# Side-chain requirements of a minibinder against a HEAT repeat protein

A lone tryptophan marks the binding site on the target, a HEAT repeat domain-containing protein from Candidatus Yanofskybacteria. It lies among isoleucines and leucines on a largely helical surface bordered by acidic residues. All structures and binding effects described here are computational predictions rather than experimental measurements.

Target sequence: MTTPERISQKSKIGNEIPLTDRNLIQSELIKEFCRIMEISDPQEMQVCAIDWIGKYADNIDQLDTHLTKEYLRLVESGASQELRLNALKKIQNQLAELDKLYG

Starting minibinder, 79 residues: NEEEEEEEKERKIKELKKEIYSAAKEISSKISSGSLSSSEIEEEINSVYSRLKRKIKRKGLERVLFFLRLVRAILFFML

A model of the two together, with the target as the first chain:
Amino acid sequence: MTTPERISQKSKIGNEIPLTDRNLIQSELIKEFCRIMEISDPQEMQVCAIDWIGKYADNIDQLDTHLTKEYLRLVESGASQELRLNALKKIQNQLAELDKLYG
Amino acid sequence: NEEEEEEEKERKIKELKKEIYSAAKEISSKISSGSLSSSEIEEEINSVYSRLKRKIKRKGLERVLFFLRLVRAILFFML
């Protein structure tokens, strides 16, 4: 019988949220974004950025987090490159912590 | 029924995202052509953003606003 055994086998903390799938999507989206922003050829960067938007449009809502919103606020306000990179690094650190937890 | 309403909402969201993506492609093309100043392109980005934001709010599909905001920021970054 599967139902009682499934419940008994899955009573650990982490079973409530499929964080591994979410981490992989967020990690891929952020990693690719950072790679694109480091492309030195402006035309190549532009093509990759537009392609990234189109390819991942359905998944981009998963970036709607506090840290991502702070990054967007800094970009929108014309913040210095140093401030923008610091905010992006906070996002990358959070993803790295999630990777350690589930990696 | 509720399931059909949610499916239609998701379809409308995908259609709006395609519209946003198409606008991003059009503006990106103008950036690469070099025919307009950065100021003129910035005005176009903000105009398209305002129009699409109003459309999203009128349709009650606020979930799409994050995507629109993200695309706007990326286009500004290209400038």
């Amino acid at each position: 019988m599967t139902t009682p055994e499934r419940i008994s086998q899955k009573s650990k903390i982490g079973n409530e949220i499929p964080l591994t799938d979410r981490n992989l999507i967020q990690s891929e989206l952020i990693k690719e974004f950072c790679r694109i922003m480091e492309i030195s050829d402006p035309q190549e960067m532009q093509v990759c950025a537009i392609d990234w938007i189109g390819k991942y449009a359905d998944n981009i809502d998963q970036l709607d987090t506090h840290l991502t919103k702070e990054y967007l606020r800094l970009v929108e306000s014309g913040a210095s490159q140093e401030l923008r990179l610091n905010a992006l690094k906070k996002i990358q650190n959070q993803l790295a912590e999630l990777d350690k937890l589930y990696g | 029924n509720e399931e059909e309403e949610e499916e239609e909402k998701e379809r409308k969201i995908k259609e709006l995202k395609k519209e946003i993506y198409s606008a991003a492609k059009e503006i990106s093309s103008k950036i690469s052509s070099g025919s307009l100043s950065s100021s003129e392109i910035e005005e176009e980005i903000n105009s398209v953003y305002s129009r699409l934001k109003r459309k999203i709010k009128r349709k009650g599909l606020e979930r799409v606003l994050f995507f629109l905001r993200l695309v706007r920021a990326i286009l500004f970054f290209m400038l």

Helix 3 of the binder covers the hydrophobic patch around target W52, I53, I60 and L72, while helix 1 runs past target Q46, I50 and A57. Each variant is made from, and compared with, the best design so far, termed the current lead.

1. S32G removes the side chain of a helix 1 serine that only grazes target Q46. Predicted binding is essentially unchanged, and the starting design remains the current lead. The glycine is equally peripheral, although binder M78 gains contact with target M45. The serine hydroxyl probably contributes little.

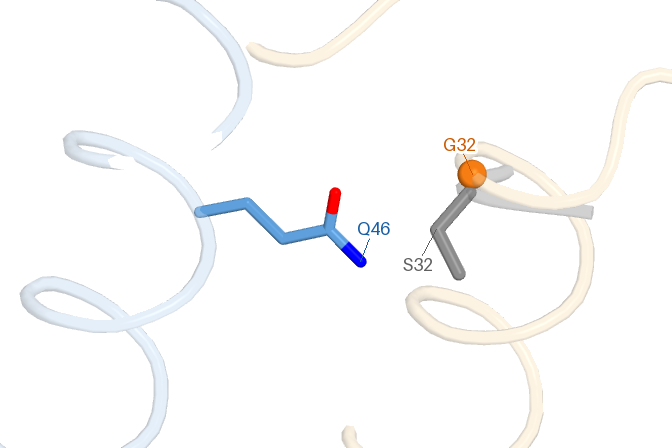
S32G beside target Q46, with the old side chain in gray, the new residue in orange and the target in blue. Throughout, dashed lines are the polar contacts of just the one model drawn; only those that persist from model to model count as bonds in the text.

2. Y21W enlarges a helix 1 aromatic residue that rests against target I50, I53 and G54. The variant is predicted to bind far worse and is set aside. Tryptophan still meets I53 and G54 and forms a hydrogen bond to the I50 backbone in place of packing against that residue. These modest differences do not readily explain so large a loss.

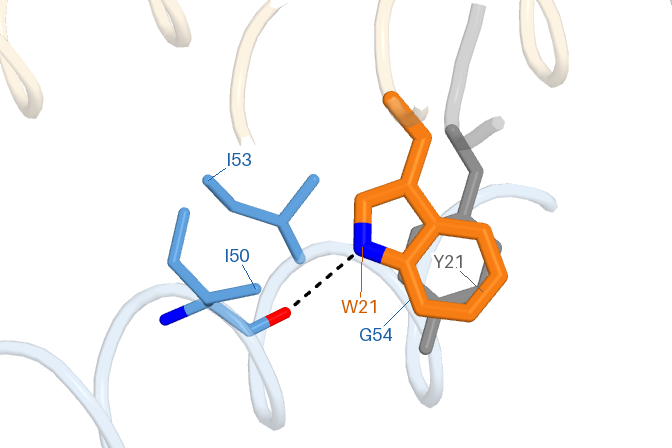
Y21W with target I50, I53 and G54.

3. F67R places a charge in helix 3, where phenylalanine contacts target I53, A57 and I60. The substitution is computed to be strongly unfavorable and is not retained. No reliable bound arrangement emerges, plausibly because arginine would have to shed water to occupy a nonpolar surface.

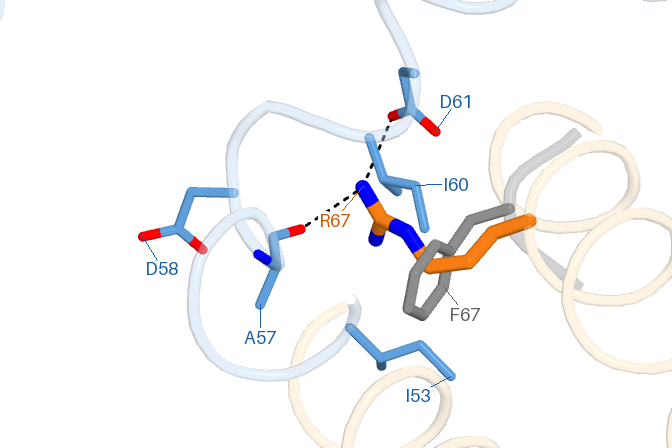
F67R among target I53, A57, D58, I60 and D61.

4. F76L replaces a helix 3 phenylalanine that has no consistent contact with the target. This variant outperforms the starting design in silico and becomes the current lead. Leucine also makes no lasting contact, but binder R63 now reaches target I60 and the L63 backbone, and binder F66 exchanges target L63 for T65. The salt bridges from binder K17 and R63 to target D61 disappear. The benefit seems indirect, perhaps arising from how helix 3 settles.

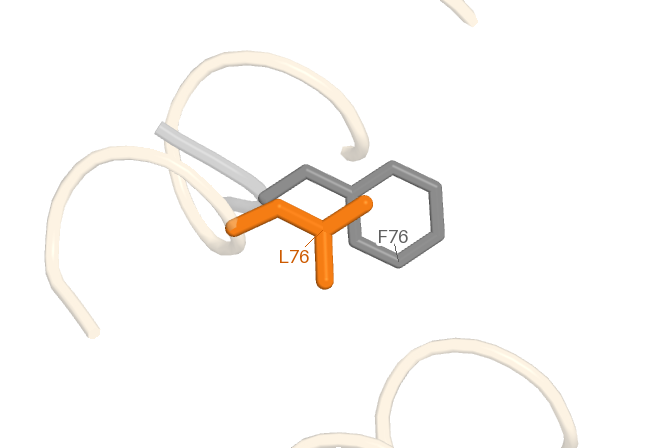
F76L, with no target residue near enough to be drawn.

5. F66K substitutes lysine for a helix 3 ring lying against target T65, T68 and L72. The result is a much poorer predicted binder, so F66 stays. Lysine finds no stable partner, and binder K25 loses contact with target I50. A flexible, charged chain probably cannot replace the broad nonpolar face of the ring.

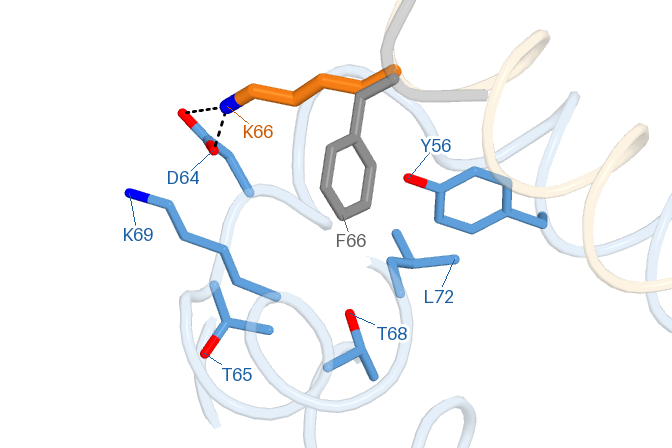
F66K with target Y56, D64, T65, T68, K69 and L72.

6. R69E reverses the charge of a helix 3 arginine that leans on target L72 and forms a salt bridge with target E76. The variant underperforms severely in silico and is dropped. Glutamate preserves the L72 contact but loses the salt bridge, suggesting that positive charge matters at this acidic edge.

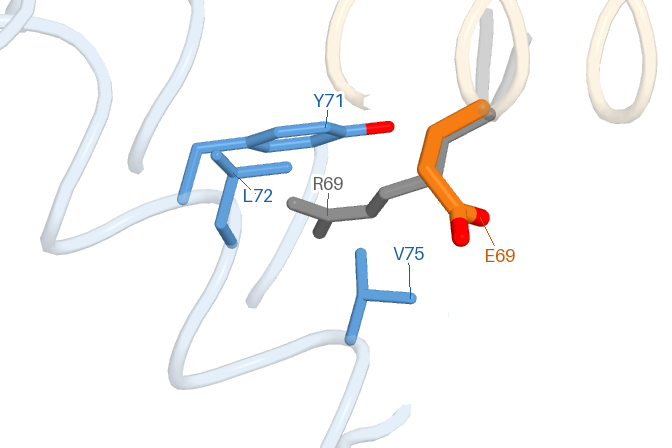
R69E near target Y71, L72 and V75, with the old binder superimposed on the new pose.

7. L70I changes the branching of a helix 3 leucine that reaches target F33, W52 and Y56. It is predicted to bind worse, leaving the current lead in place. Isoleucine keeps W52 but meets target I60 and L72 instead of the other aromatic residues. Since the side chains are isomers, shape is the likely cause.

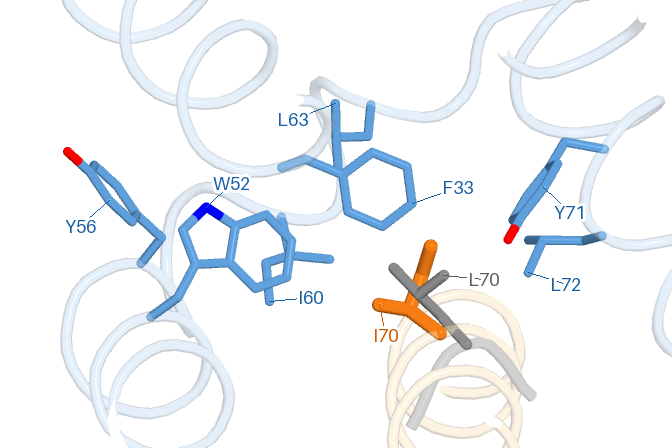
L70I among target F33, W52, Y56, I60, L63, Y71 and L72.

8. I31L alters a helix 1 isoleucine at the fringe of target Q46. The change is computed to be unfavorable and is not kept. Leucine remains just as marginal, while binder R63 and F66 change partners on helix 3. The local contacts offer no clear explanation.

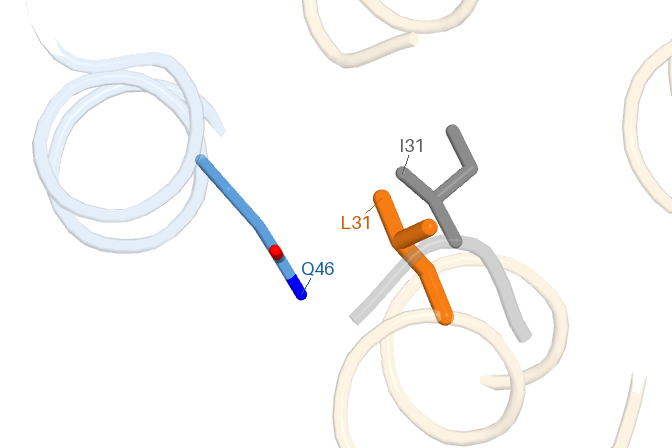
I31L next to target Q46.

9. K17E reverses the charge of a helix 1 lysine that contacts target A57 and I60 and hydrogen bonds to the A57 backbone. This variant is a far poorer predicted binder, and lysine is retained. The complex cannot be modelled with confidence. Glutamate cannot donate the same hydrogen bond and may also be repelled by target D58 and D61.

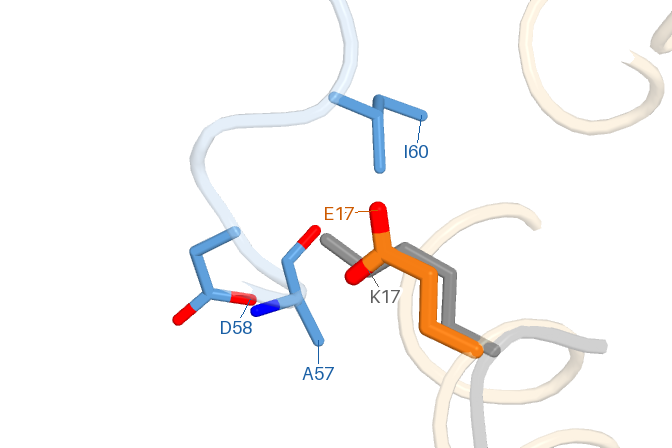
K17E with target A57, D58 and I60.

10. I31Y introduces an aromatic ring where the helix 1 isoleucine brushes target Q46. It underperforms the current lead in silico and is discarded. Tyrosine packs against target Q43 and Q46, but the binder shifts, separating its Y21 from target I53 and its S28 from target I50. The added peripheral contact appears to come at the expense of more central packing.

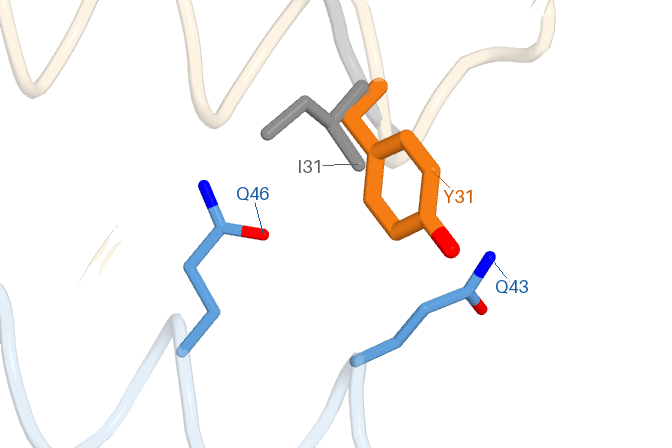
I31Y beside target Q43 and Q46.

11. I41M changes a helix 2 residue with no persistent target contact. The effect on predicted binding is neutral, and the current lead stands. Methionine likewise stays out of the interface, which probably explains the tolerance. Binder R63 and F66 change partners just as they do with I31L, so those rearrangements alone are a poor guide to outcome.

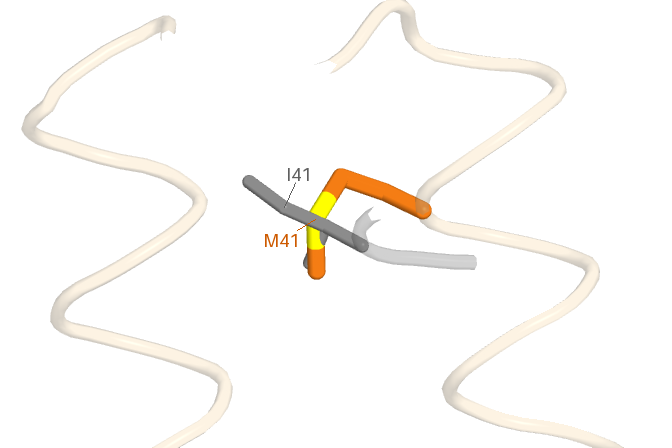
I41M, with no target residue within drawing range.

12. A24Y puts a large ring on helix 1, where alanine only just reaches target I50 and I53. The variant is predicted to bind much worse and is not carried forward. Its placement on the target is uncertain, possibly because a rigid ring is too bulky for the space between the helices.

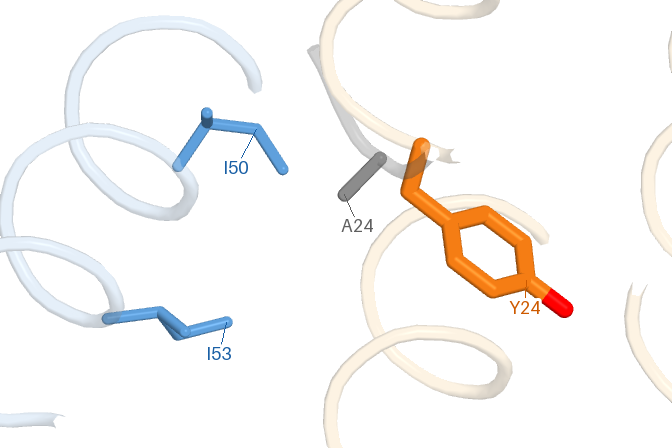
A24Y facing target I50 and I53.

13. L70V shortens the helix 3 leucine that contacts target F33, W52 and Y56. The substitution is computed to be strongly favorable, making F76L/L70V the current lead. Valine sits against target W52 and I60, binder F66 gains target I60 and L63, and binder K14 forms a salt bridge with target D58. Isoleucine shares valine's branching yet is unfavorable, so the smaller volume may be what allows helix 3 to seat well.

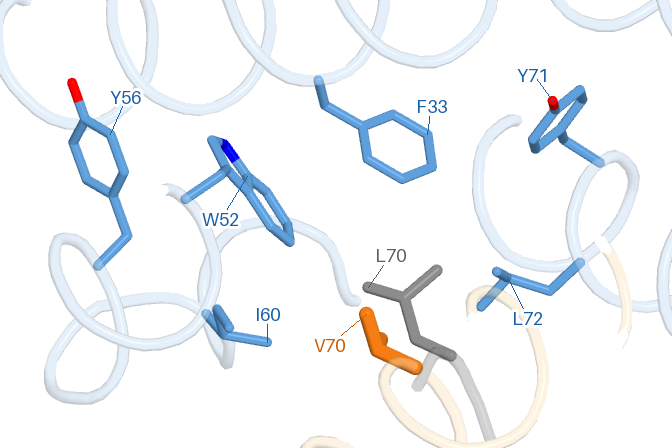
L70V among target F33, W52, Y56, I60, Y71 and L72.

14. A24L extends the helix 1 alanine, which now makes only glancing contact with target I50. The result is a better predicted binder, and F76L/L70V/A24L becomes the current lead. Leucine packs against target I50 and I53, and binder Y21 gains a hydrogen bond to the I50 backbone. Binder S28 and M78 lose their I50 contacts, and S28 gives up a hydrogen bond to target Q46. Leucine apparently fills a gap that alanine leaves open and tyrosine cannot fit.

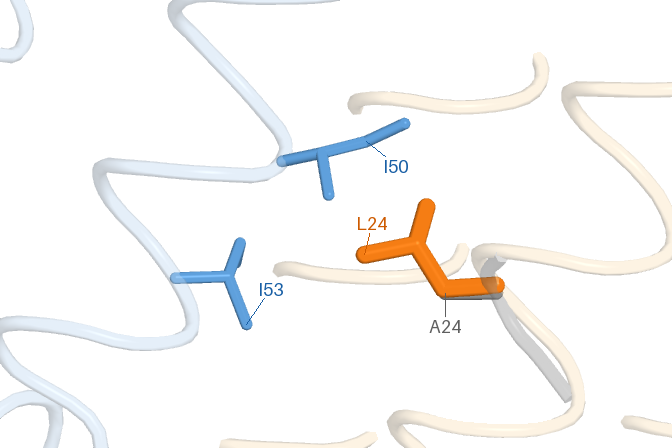
A24L facing target I50 and I53.

15. F66V trims the helix 3 ring that now spans target I60, L63, D64 and L72. The variant underperforms markedly in silico and is set aside. Of those partners, valine retains only D64, and new contacts farther along the helix do not compensate. Together with F66K, this suggests that the position needs reach as well as hydrophobicity.

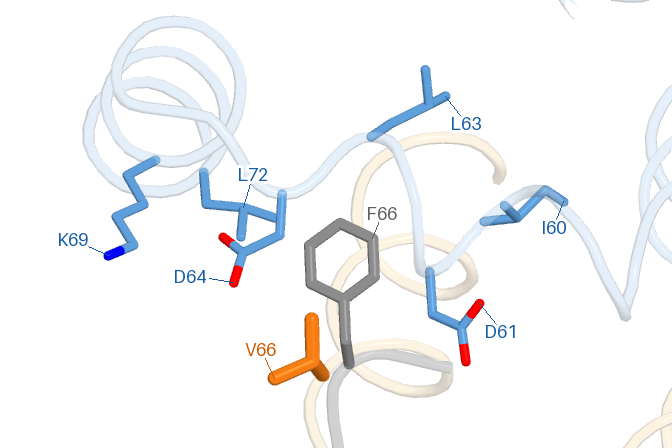
F66V with target I60, D61, L63, D64, K69 and L72.

16. R69M removes the charge from the helix 3 arginine that both packs and pairs with target E76. It is predicted to bind far worse, so arginine stays. No dependable model of the complex results. As with R69E, the likely cause is loss of the salt bridge, which a long neutral chain cannot supply.

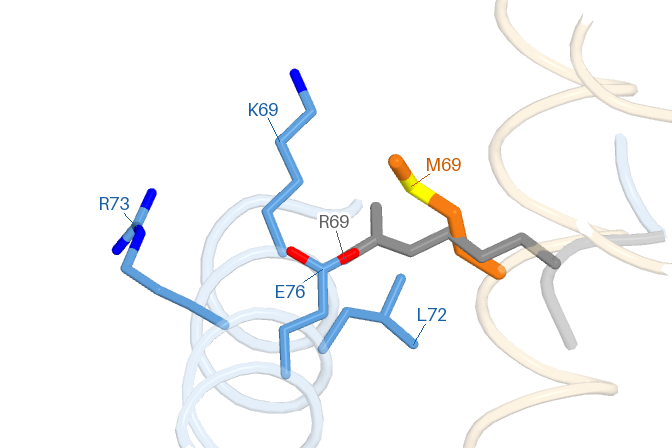
R69M near target K69, L72, R73 and E76.

17. A73L enlarges a helix 3 alanine in light contact with target L72, V75 and E76. The change is computed to be highly unfavorable and is not adopted. The binder no longer takes up a well-defined position. Here the light contact may reflect helices that approach too closely to admit leucine.

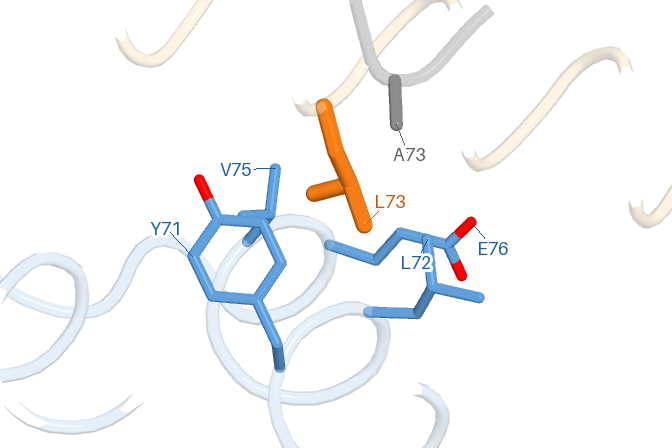
A73L with target Y71, L72, V75 and E76.

18. A73G deletes the methyl group of the same alanine, beside target L72, V75 and E76. This variant is a much poorer predicted binder, and alanine is kept. Glycine still skims L72 and V75, but binder K25 loses target I50 and binder F66 loses target I60. Glycine may destabilize the helix or leave a small cavity, consistent with a site suited to alanine.

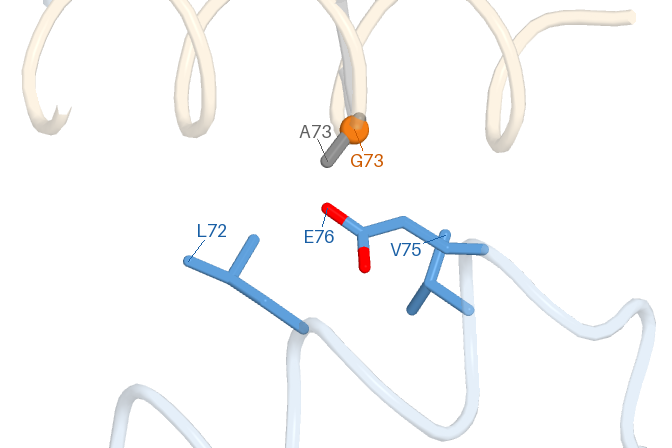
A73G with target L72, V75 and E76.

The best design overall is A24L/L70V/F76L. It is predicted to bind far better than the starting design, and its interface is modelled with confidence.

Final sequence: NEEEEEEEKERKIKELKKEIYSALKEISSKISSGSLSSSEIEEEINSVYSRLKRKIKRKGLERVLFFLRVVRAILLFML

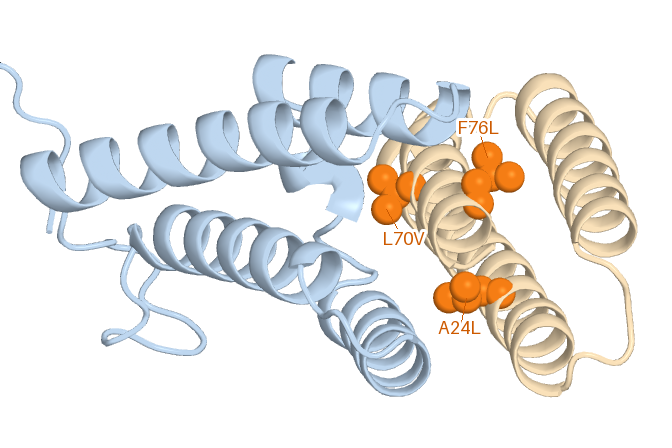
The final complex, with the target in pale blue, the binder in pale orange and the side chains of A24L/L70V/F76L as orange spheres.

The predictions favor a binder with closely sized hydrophobic side chains over target I50, W52, I53 and I60. On binder helix 3, this means large nonpolar rings at 66 and 67, a compact valine at 70 and alanine at 73. Binder V71, I74, F77 and M78 complete that face, although their preferences are untested. On helix 1, tyrosine at 21 and leucine at 24 cover target I50 and I53. Positive charges are favored at the margins, where binder K17 meets the target A57 backbone and binder R69 pairs with target E76. Away from the main contacts, leucine is preferred at binder position 76 and isoleucine at 31, for reasons that remain unclear.

The same predictions argue against placing charge at binder positions 66 or 67, reversing it at 17, and reversing or removing it at 69. They also disfavor tryptophan at 21, tyrosine at 24, valine at 66, isoleucine at 70, and either leucine or glycine at 73. Added bulk appears useful only where there is room for it, as at 24, whereas position 70, opposite target W52, is better served by a smaller side chain.